# Designing a minibinder against a DUF309 protein

How do you grip a surface that is both oily and charged? This largely helical site on a DUF309 domain-containing protein from Desulfobulbales mixes aromatic and aliphatic side chains with arginines, lysines and glutamates. A binder has to cover the nonpolar parts without leaving buried charges short of partners.

Target sequence: MKNQLRFNPFTDRLSRDIRNELSSALALSLKEGSEKPVMTVAQQFLATEPAEIYVAYINERLHRYRKAIESISGKIDDPFLRSFMLWDLELFFEMHEVLEHDWYHATGETKLLLQALIRAAGVYIKLECDLQPQASKIAAKALPVLEAQHDTLAAYFPPERLIGALKSKSLTPPKLLTGY

Starting minibinder, 66 residues: MDREIEDLIDNIIFNLEIGGYDDKEKEKLIRWIAKYFDLDEKEVKKLVKEENYEKLYEKMKEKAEQ

All structures and binding outcomes here are computed predictions, not measurements. Each round changes the baseline, the best binder so far, and its changes carry forward only if the variant outperforms that baseline.

## Round 1: Asp7Asn

Asp7Asn underperforms the starting design in silico. In the binder's first helix, Asp7 grazes target Trp103, Lys111 and Gln115, and asparagine grazes only the first two. The side chains are similar in size, so the likely cost is losing a negative charge near the lysine.

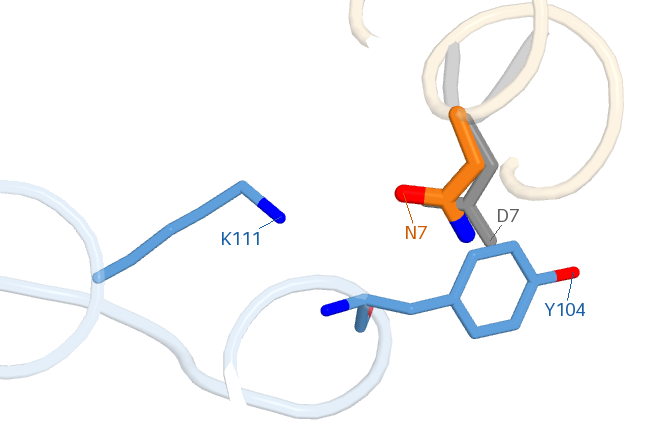
Asp7Asn near target Tyr104 and Lys111, with the old side chain gray, the new one orange and target residues blue. Only one of the repeated predictions is pictured each time, with dashes for its possible hydrogen bonds; only those that persist from model to model count as bonds in the text.

## Round 2: Arg3Phe and Asp23Arg

Together, Arg3Phe and Asp23Arg underperform in silico. Binder position 3 only brushes the target either way. Asp23, in helix 2, forms salt bridges with target Arg13 and Arg16, whereas arginine finds no lasting partner, and the binder shifts. Charge repulsion is a plausible cause, though the changes are not tested separately.

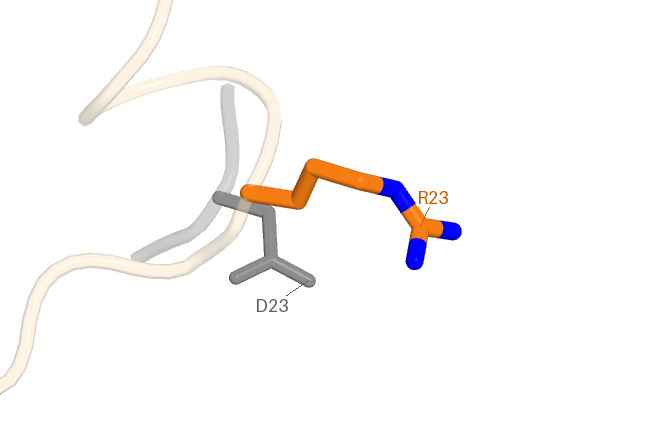
Asp23Arg, with no target residue near enough to draw.

## Round 3: Asn15Gly and Tyr36Arg

The variant with Asn15Gly and Tyr36Arg underperforms in silico. Binder Asn15 hydrogen-bonds to target His96 and Glu100, while Tyr36 in helix 2 has no consistent contact. Glycine cannot make those side-chain bonds and may loosen helix 1, but the variant cannot be placed reliably, so its contacts are unknown.

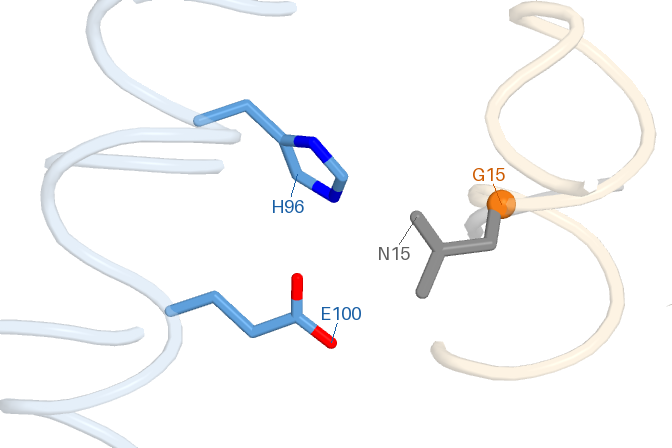
Asn15Gly beside target His96 and Glu100.

## Round 4: Asp10Asn, Gly20Asp, Trp32Phe and Glu62Lys

Combining Asp10Asn, Gly20Asp, Trp32Phe and Glu62Lys underperforms badly in silico, with no trustworthy binding orientation. In the baseline, Asp10 pairs with target Arg119, loop residue Gly20 skims target Asn20 and Phe93, and the other two make no regular contact. Losing the ion pair or adding an acid near target Glu97 could contribute.

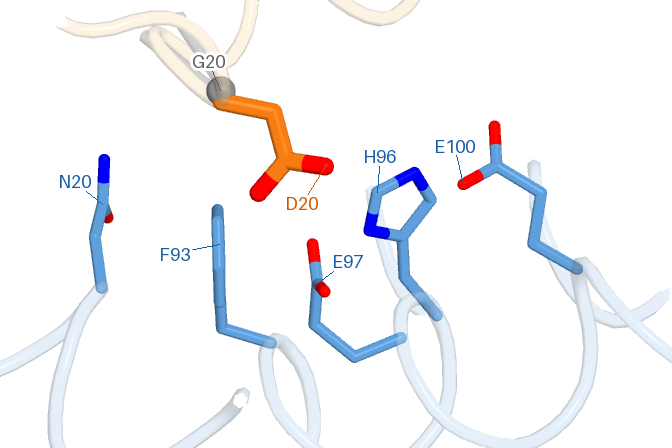
Gly20Asp overlaid on the baseline pose, among target Asn20, Phe93, His96, Glu97 and Glu100.

## Round 5: Tyr57Glu

Tyr57Glu outperforms the baseline by a wide margin in silico and is kept. The tyrosine, in helix 4, has no stable hold on the target, but glutamate forms a salt bridge with target Lys141. This lone change earns the credit, probably because it adds a complementary charge that anchors the binder away from helix 1.

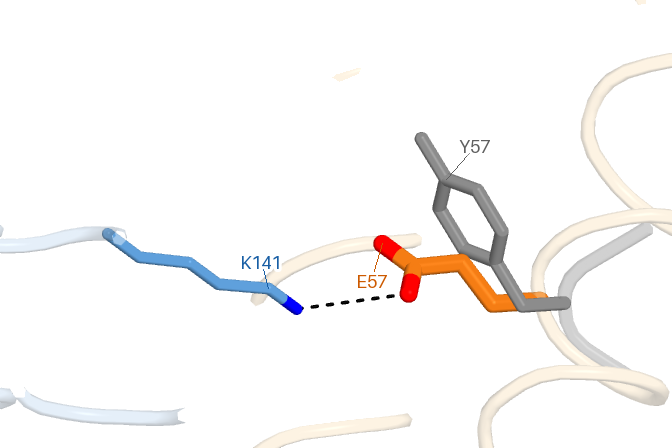
Tyr57Glu with target Lys141.

## Round 6: Asp7Asn and Asn11Arg

In silico, Asp7Asn with Asn11Arg underperforms the new baseline. Locally, both look reasonable: Asn7 hydrogen-bonds to target Lys111, which aspartate rested against, and Arg11 turns a hydrogen bond with target Glu100 into a salt bridge. Elsewhere, however, binder Asp23 and Glu54 lose their bridges to target Arg16 and Lys137, which may outweigh those gains.

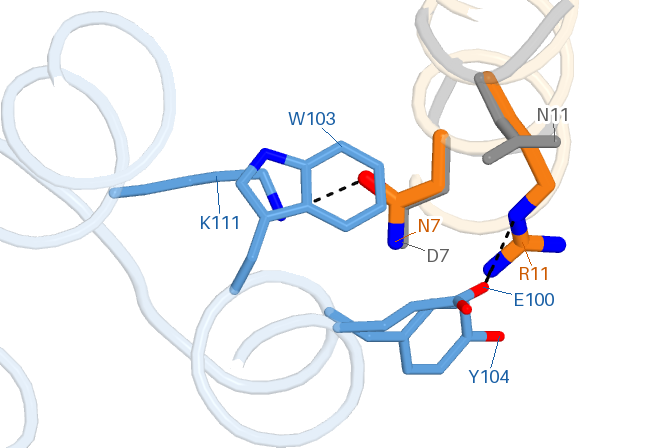
Asp7Asn and Asn11Arg near target Glu100, Trp103, Tyr104 and Lys111.

## Round 7: Asp7Ala and Tyr21Arg

Asp7Ala plus Tyr21Arg underperforms in silico. Alanine keeps Asp7's contact with target Lys111 but not Trp103, and loop position 21 gives up its faint touch on target Arg16 and Asn20. The binder moves, gaining contacts through its Arg3 while its Ile18 loses target Arg19 and Phe93, apparently a poor exchange.

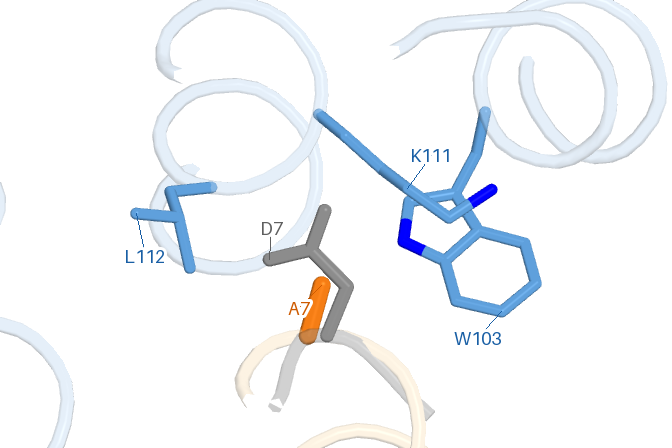
Asp7Ala beside target Trp103, Lys111 and Leu112.

## Round 8: Ile5Thr, Asn11Lys, Asn15Met and Asn52Asp

With Ile5Thr, Asn11Lys, Asn15Met and Asn52Asp, the design underperforms in silico. Lys11 bridges to target Glu100, but Met15 drops the hydrogen bonds to target His96 and Glu100; positions 5 and 52 stay off the interface. The pose changes and binder Phe14 leaves target Arg119 and Gly122, so disturbed packing may contribute.

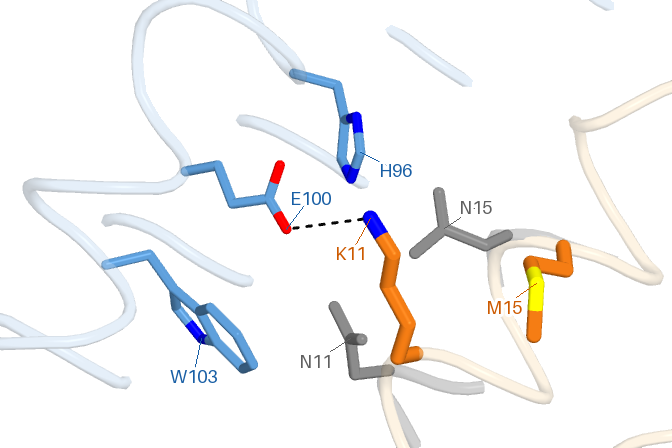
Asn11Lys and Asn15Met with target His96, Glu100 and Trp103.

## Round 9: Asp10Ile and Gly20Lys

Asp10Ile and Gly20Lys jointly outperform the baseline in silico, and both carry forward. Position 10 trades its salt bridge with target Arg119 for packing against Trp103 and Gln115. Where glycine made only glancing contact, Lys20 lies against target Phe93, pairs with Glu97 and makes a backbone hydrogen bond with Asn20. Lysine seems suited to this mixed patch, having a nonpolar stem and a charged tip.

Binder Asp7 also gains a bridge to target Lys111, and binder Asp22 takes over target Arg13 as binder Asp23 loses its bridges. Neither change can be credited alone.

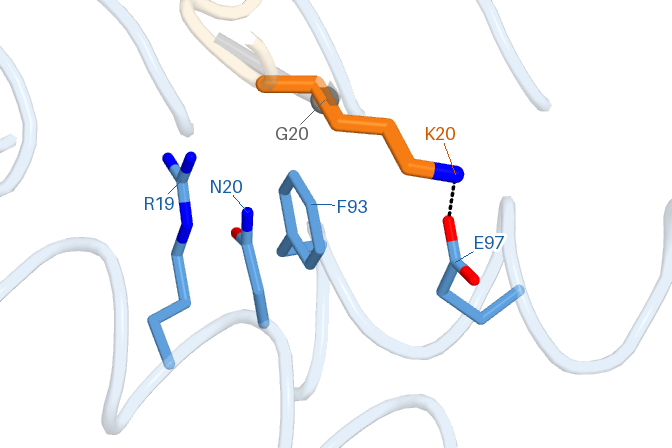
Gly20Lys among target Arg19, Asn20, Phe93 and Glu97.

## Round 10: Phe14His and Gly19Leu

The pairing of Phe14His and Gly19Leu underperforms severely in silico. Binder Phe14 nestles against target His96, Ile118, Arg119 and Gly122, a patch the more polar histidine hardly reaches. Leu19 keeps the backbone bond to target Arg19 and adds contact with Phe10 and Arg16, but the binder shifts. Poorer packing, a crowded loop or both could be responsible.

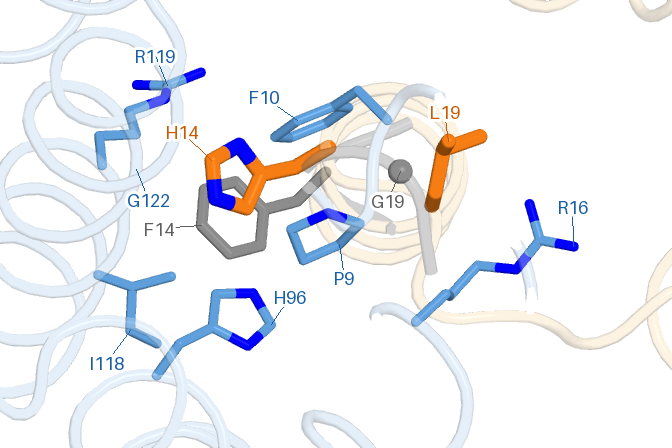
Phe14His and Gly19Leu with target residues including Phe10, Arg16, His96 and Ile118.

## Round 11: Asp7Val, Asn15Thr, Ile18Arg and Asp22Glu

A design carrying Asp7Val, Asn15Thr, Ile18Arg and Asp22Glu greatly underperforms in silico, and its placement is too uncertain to read. In the baseline, Asp7 and Asp22 pair with target Lys111 and Arg13, Asn15 grazes target His96, and Ile18 sits against target Phe93 and Ile125. Putting a charge on that oily patch is one suspect among several.

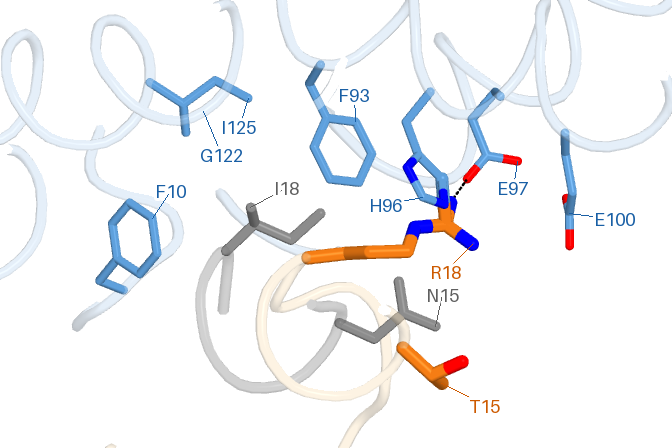
Ile18Arg and Asn15Thr near target Phe93, His96, Glu100 and Ile125.

## Round 12: Asp7Val and Ile10Arg

Asp7Val with Ile10Arg underperforms heavily in silico. Val7 lies against target Trp103 and Tyr104 but cannot keep aspartate's bridge to Lys111. Arg10 touches target Trp103 and Gln115, just as isoleucine does. Since packing survives, the trouble may be a more positive helix facing target Lys111 and Arg119.

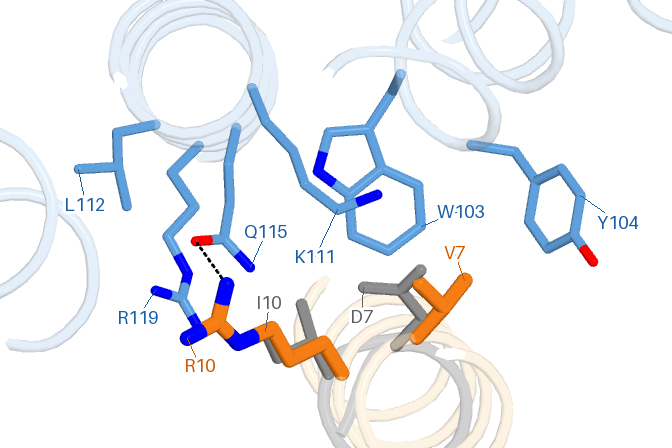
Ile10Arg and Asp7Val near target Trp103, Tyr104, Lys111, Gln115 and Arg119.

## Round 13: Ile18Trp

On its own, Ile18Trp underperforms in silico. Tryptophan retains isoleucine's contacts with target Arg19, Phe93 and Ile125 and extends to Ile118, Arg119 and Gly122. Meanwhile, binder Phe14 swaps target Gly122 for Gln115, and binder Glu17 loses target Ile138. The large ring appears to win its extra contact at its neighbors' expense.

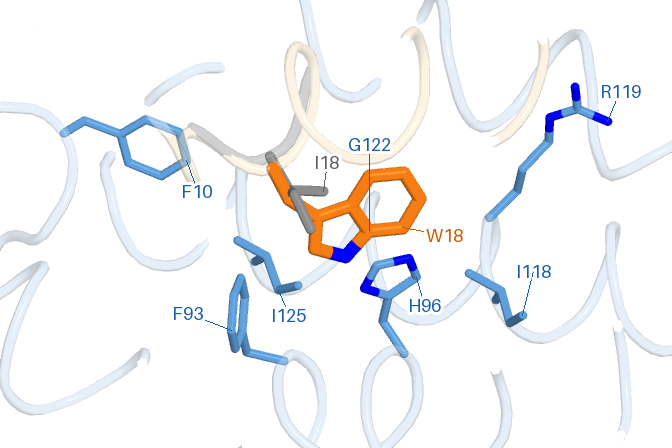
Ile18Trp among target Phe93, Ile118, Arg119, Gly122 and Ile125.

## Round 14: Asn11Arg, Glu17Met, Ile18Val and Asp22Gly

The set of Asn11Arg, Glu17Met, Ile18Val and Asp22Gly outperforms in silico and becomes the baseline. Arg11 replaces a hydrogen bond to target Glu100 with a salt bridge. Met17 gives up glutamate's bridge to target Lys141 but adds packing against Ile118 and Arg119. Val18 keeps isoleucine's partners and adds target His96, while Gly22 loses the bridge to target Arg13.

Elsewhere, binder Glu51 gains a bridge to target Lys126, and binder Glu57 switches from target Lys141 to Arg119. A better nonpolar fit may explain the gain, but no change is isolated.

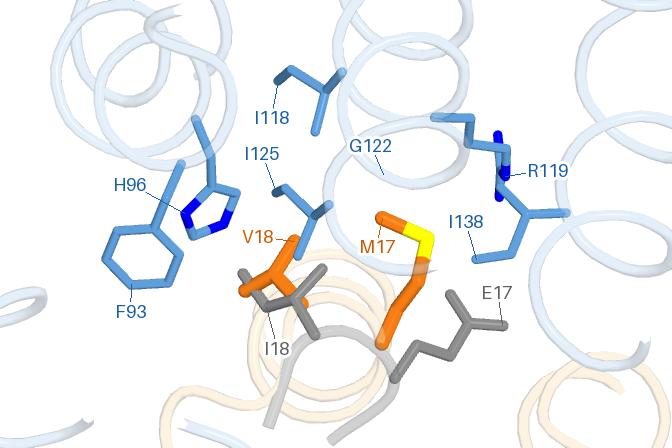
Ile18Val and Glu17Met with target Phe93, His96, Ile118, Arg119, Ile125 and Ile138.

## Round 15: Ile10His, Arg11Trp, Phe14Ser and Met17Val

Taken together, Ile10His, Arg11Trp, Phe14Ser and Met17Val underperform in silico. His10 and Ser14 both hydrogen-bond to target Glu100, but Trp11 loses the salt bridge to it. Positions 14 and 17 also stop covering target Ile118 and Arg119. The new polar bonds seem not to repay the lost packing and charge pairing.

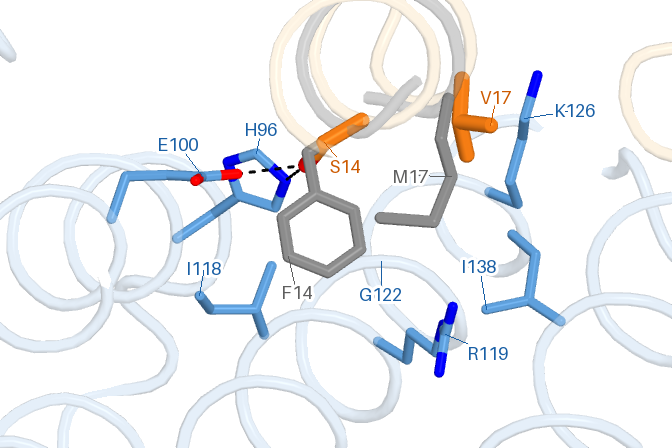
Met17Val and Phe14Ser near target His96, Glu100, Ile118, Arg119 and Ile138.

## Round 16: Gly19Ala

Gly19Ala underperforms sharply in silico. Alanine preserves the backbone bond to target Arg19 and adds contact with Phe10, yet binder Arg11 comes off target Trp103, and binder Phe14 off target Gln115 and Arg119. Glycine allows tight approaches and unusual backbone angles, so even one methyl group in this loop may unseat the preceding helix.

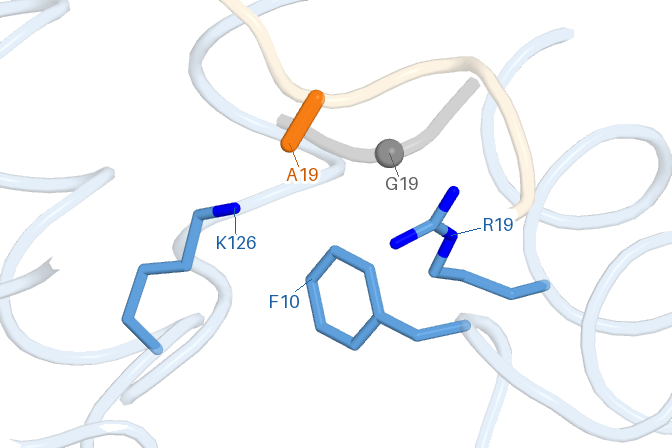
Gly19Ala beside target Phe10, Arg19 and Lys126.

## Round 17: Glu58Asp

Glu58Asp roughly matches the baseline in silico and is not adopted. Neither acid at this helix 4 position engages the target consistently, which probably explains why shortening it matters little.

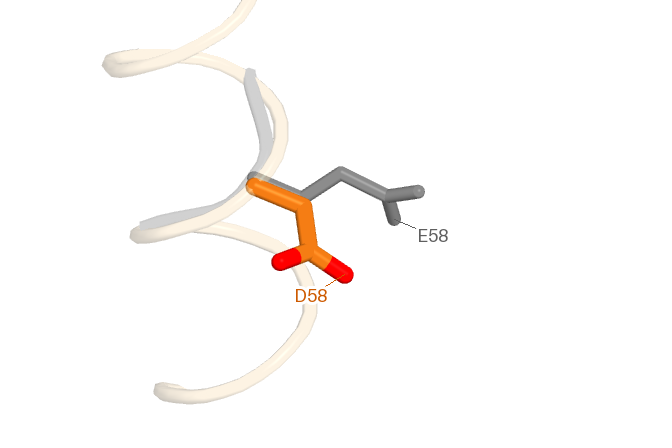
Glu58Asp, with no target residue within drawing range.

## The resulting design

The best design is the one from round 14, which far outperforms the start in silico and has a confidently predicted interface. It carries Asp10Ile, Asn11Arg, Glu17Met, Ile18Val, Gly20Lys, Asp22Gly and Tyr57Glu.

Final sequence: MDREIEDLIIRIIFNLMVGKYGDKEKEKLIRWIAKYFDLDEKEVKKLVKEENYEKLEEKMKEKAEQ

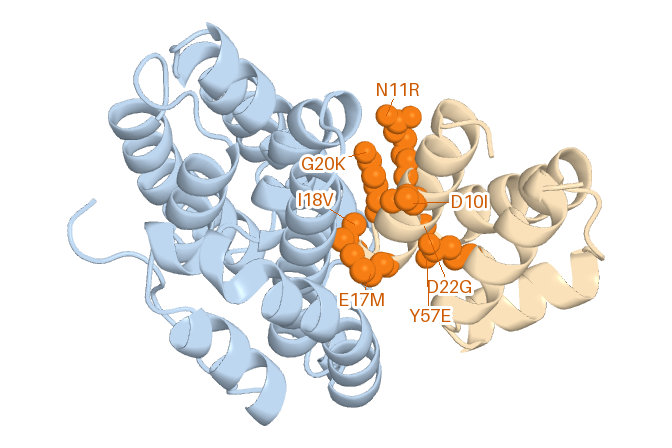
The final complex, with the target pale blue, the binder pale orange and side chains that differ from the start as orange spheres.

## What this target wants

The predictions favor a nonpolar face on binder helix 1: Ile10 against target Trp103, Phe14 and Met17 over target Ile118 and Arg119, and a compact branched residue at 18 against target Phe93 and Ile125. In the following loop, they favor glycine at 19, its backbone bonded to target Arg19.

Around that face, they favor complementary charges. Binder Asp7 meets target Lys111, binder Arg11 and Lys20 meet target Glu100 and Glu97, binder Glu51 meets target Lys126, and binder Glu57 meets target Arg119 or Lys141. Single changes support the choices at 7, 19 and 57 and argue against tryptophan at 18; the rest is inferred from combined changes and modelled contacts.

The predictions discourage removing the acid at 7, enlarging 19, making 14 polar, putting arginine at 10, or placing a bulky or charged residue at 18. Several variants gain contacts locally and still underperform, so judge each change by its predicted effect on the whole interface.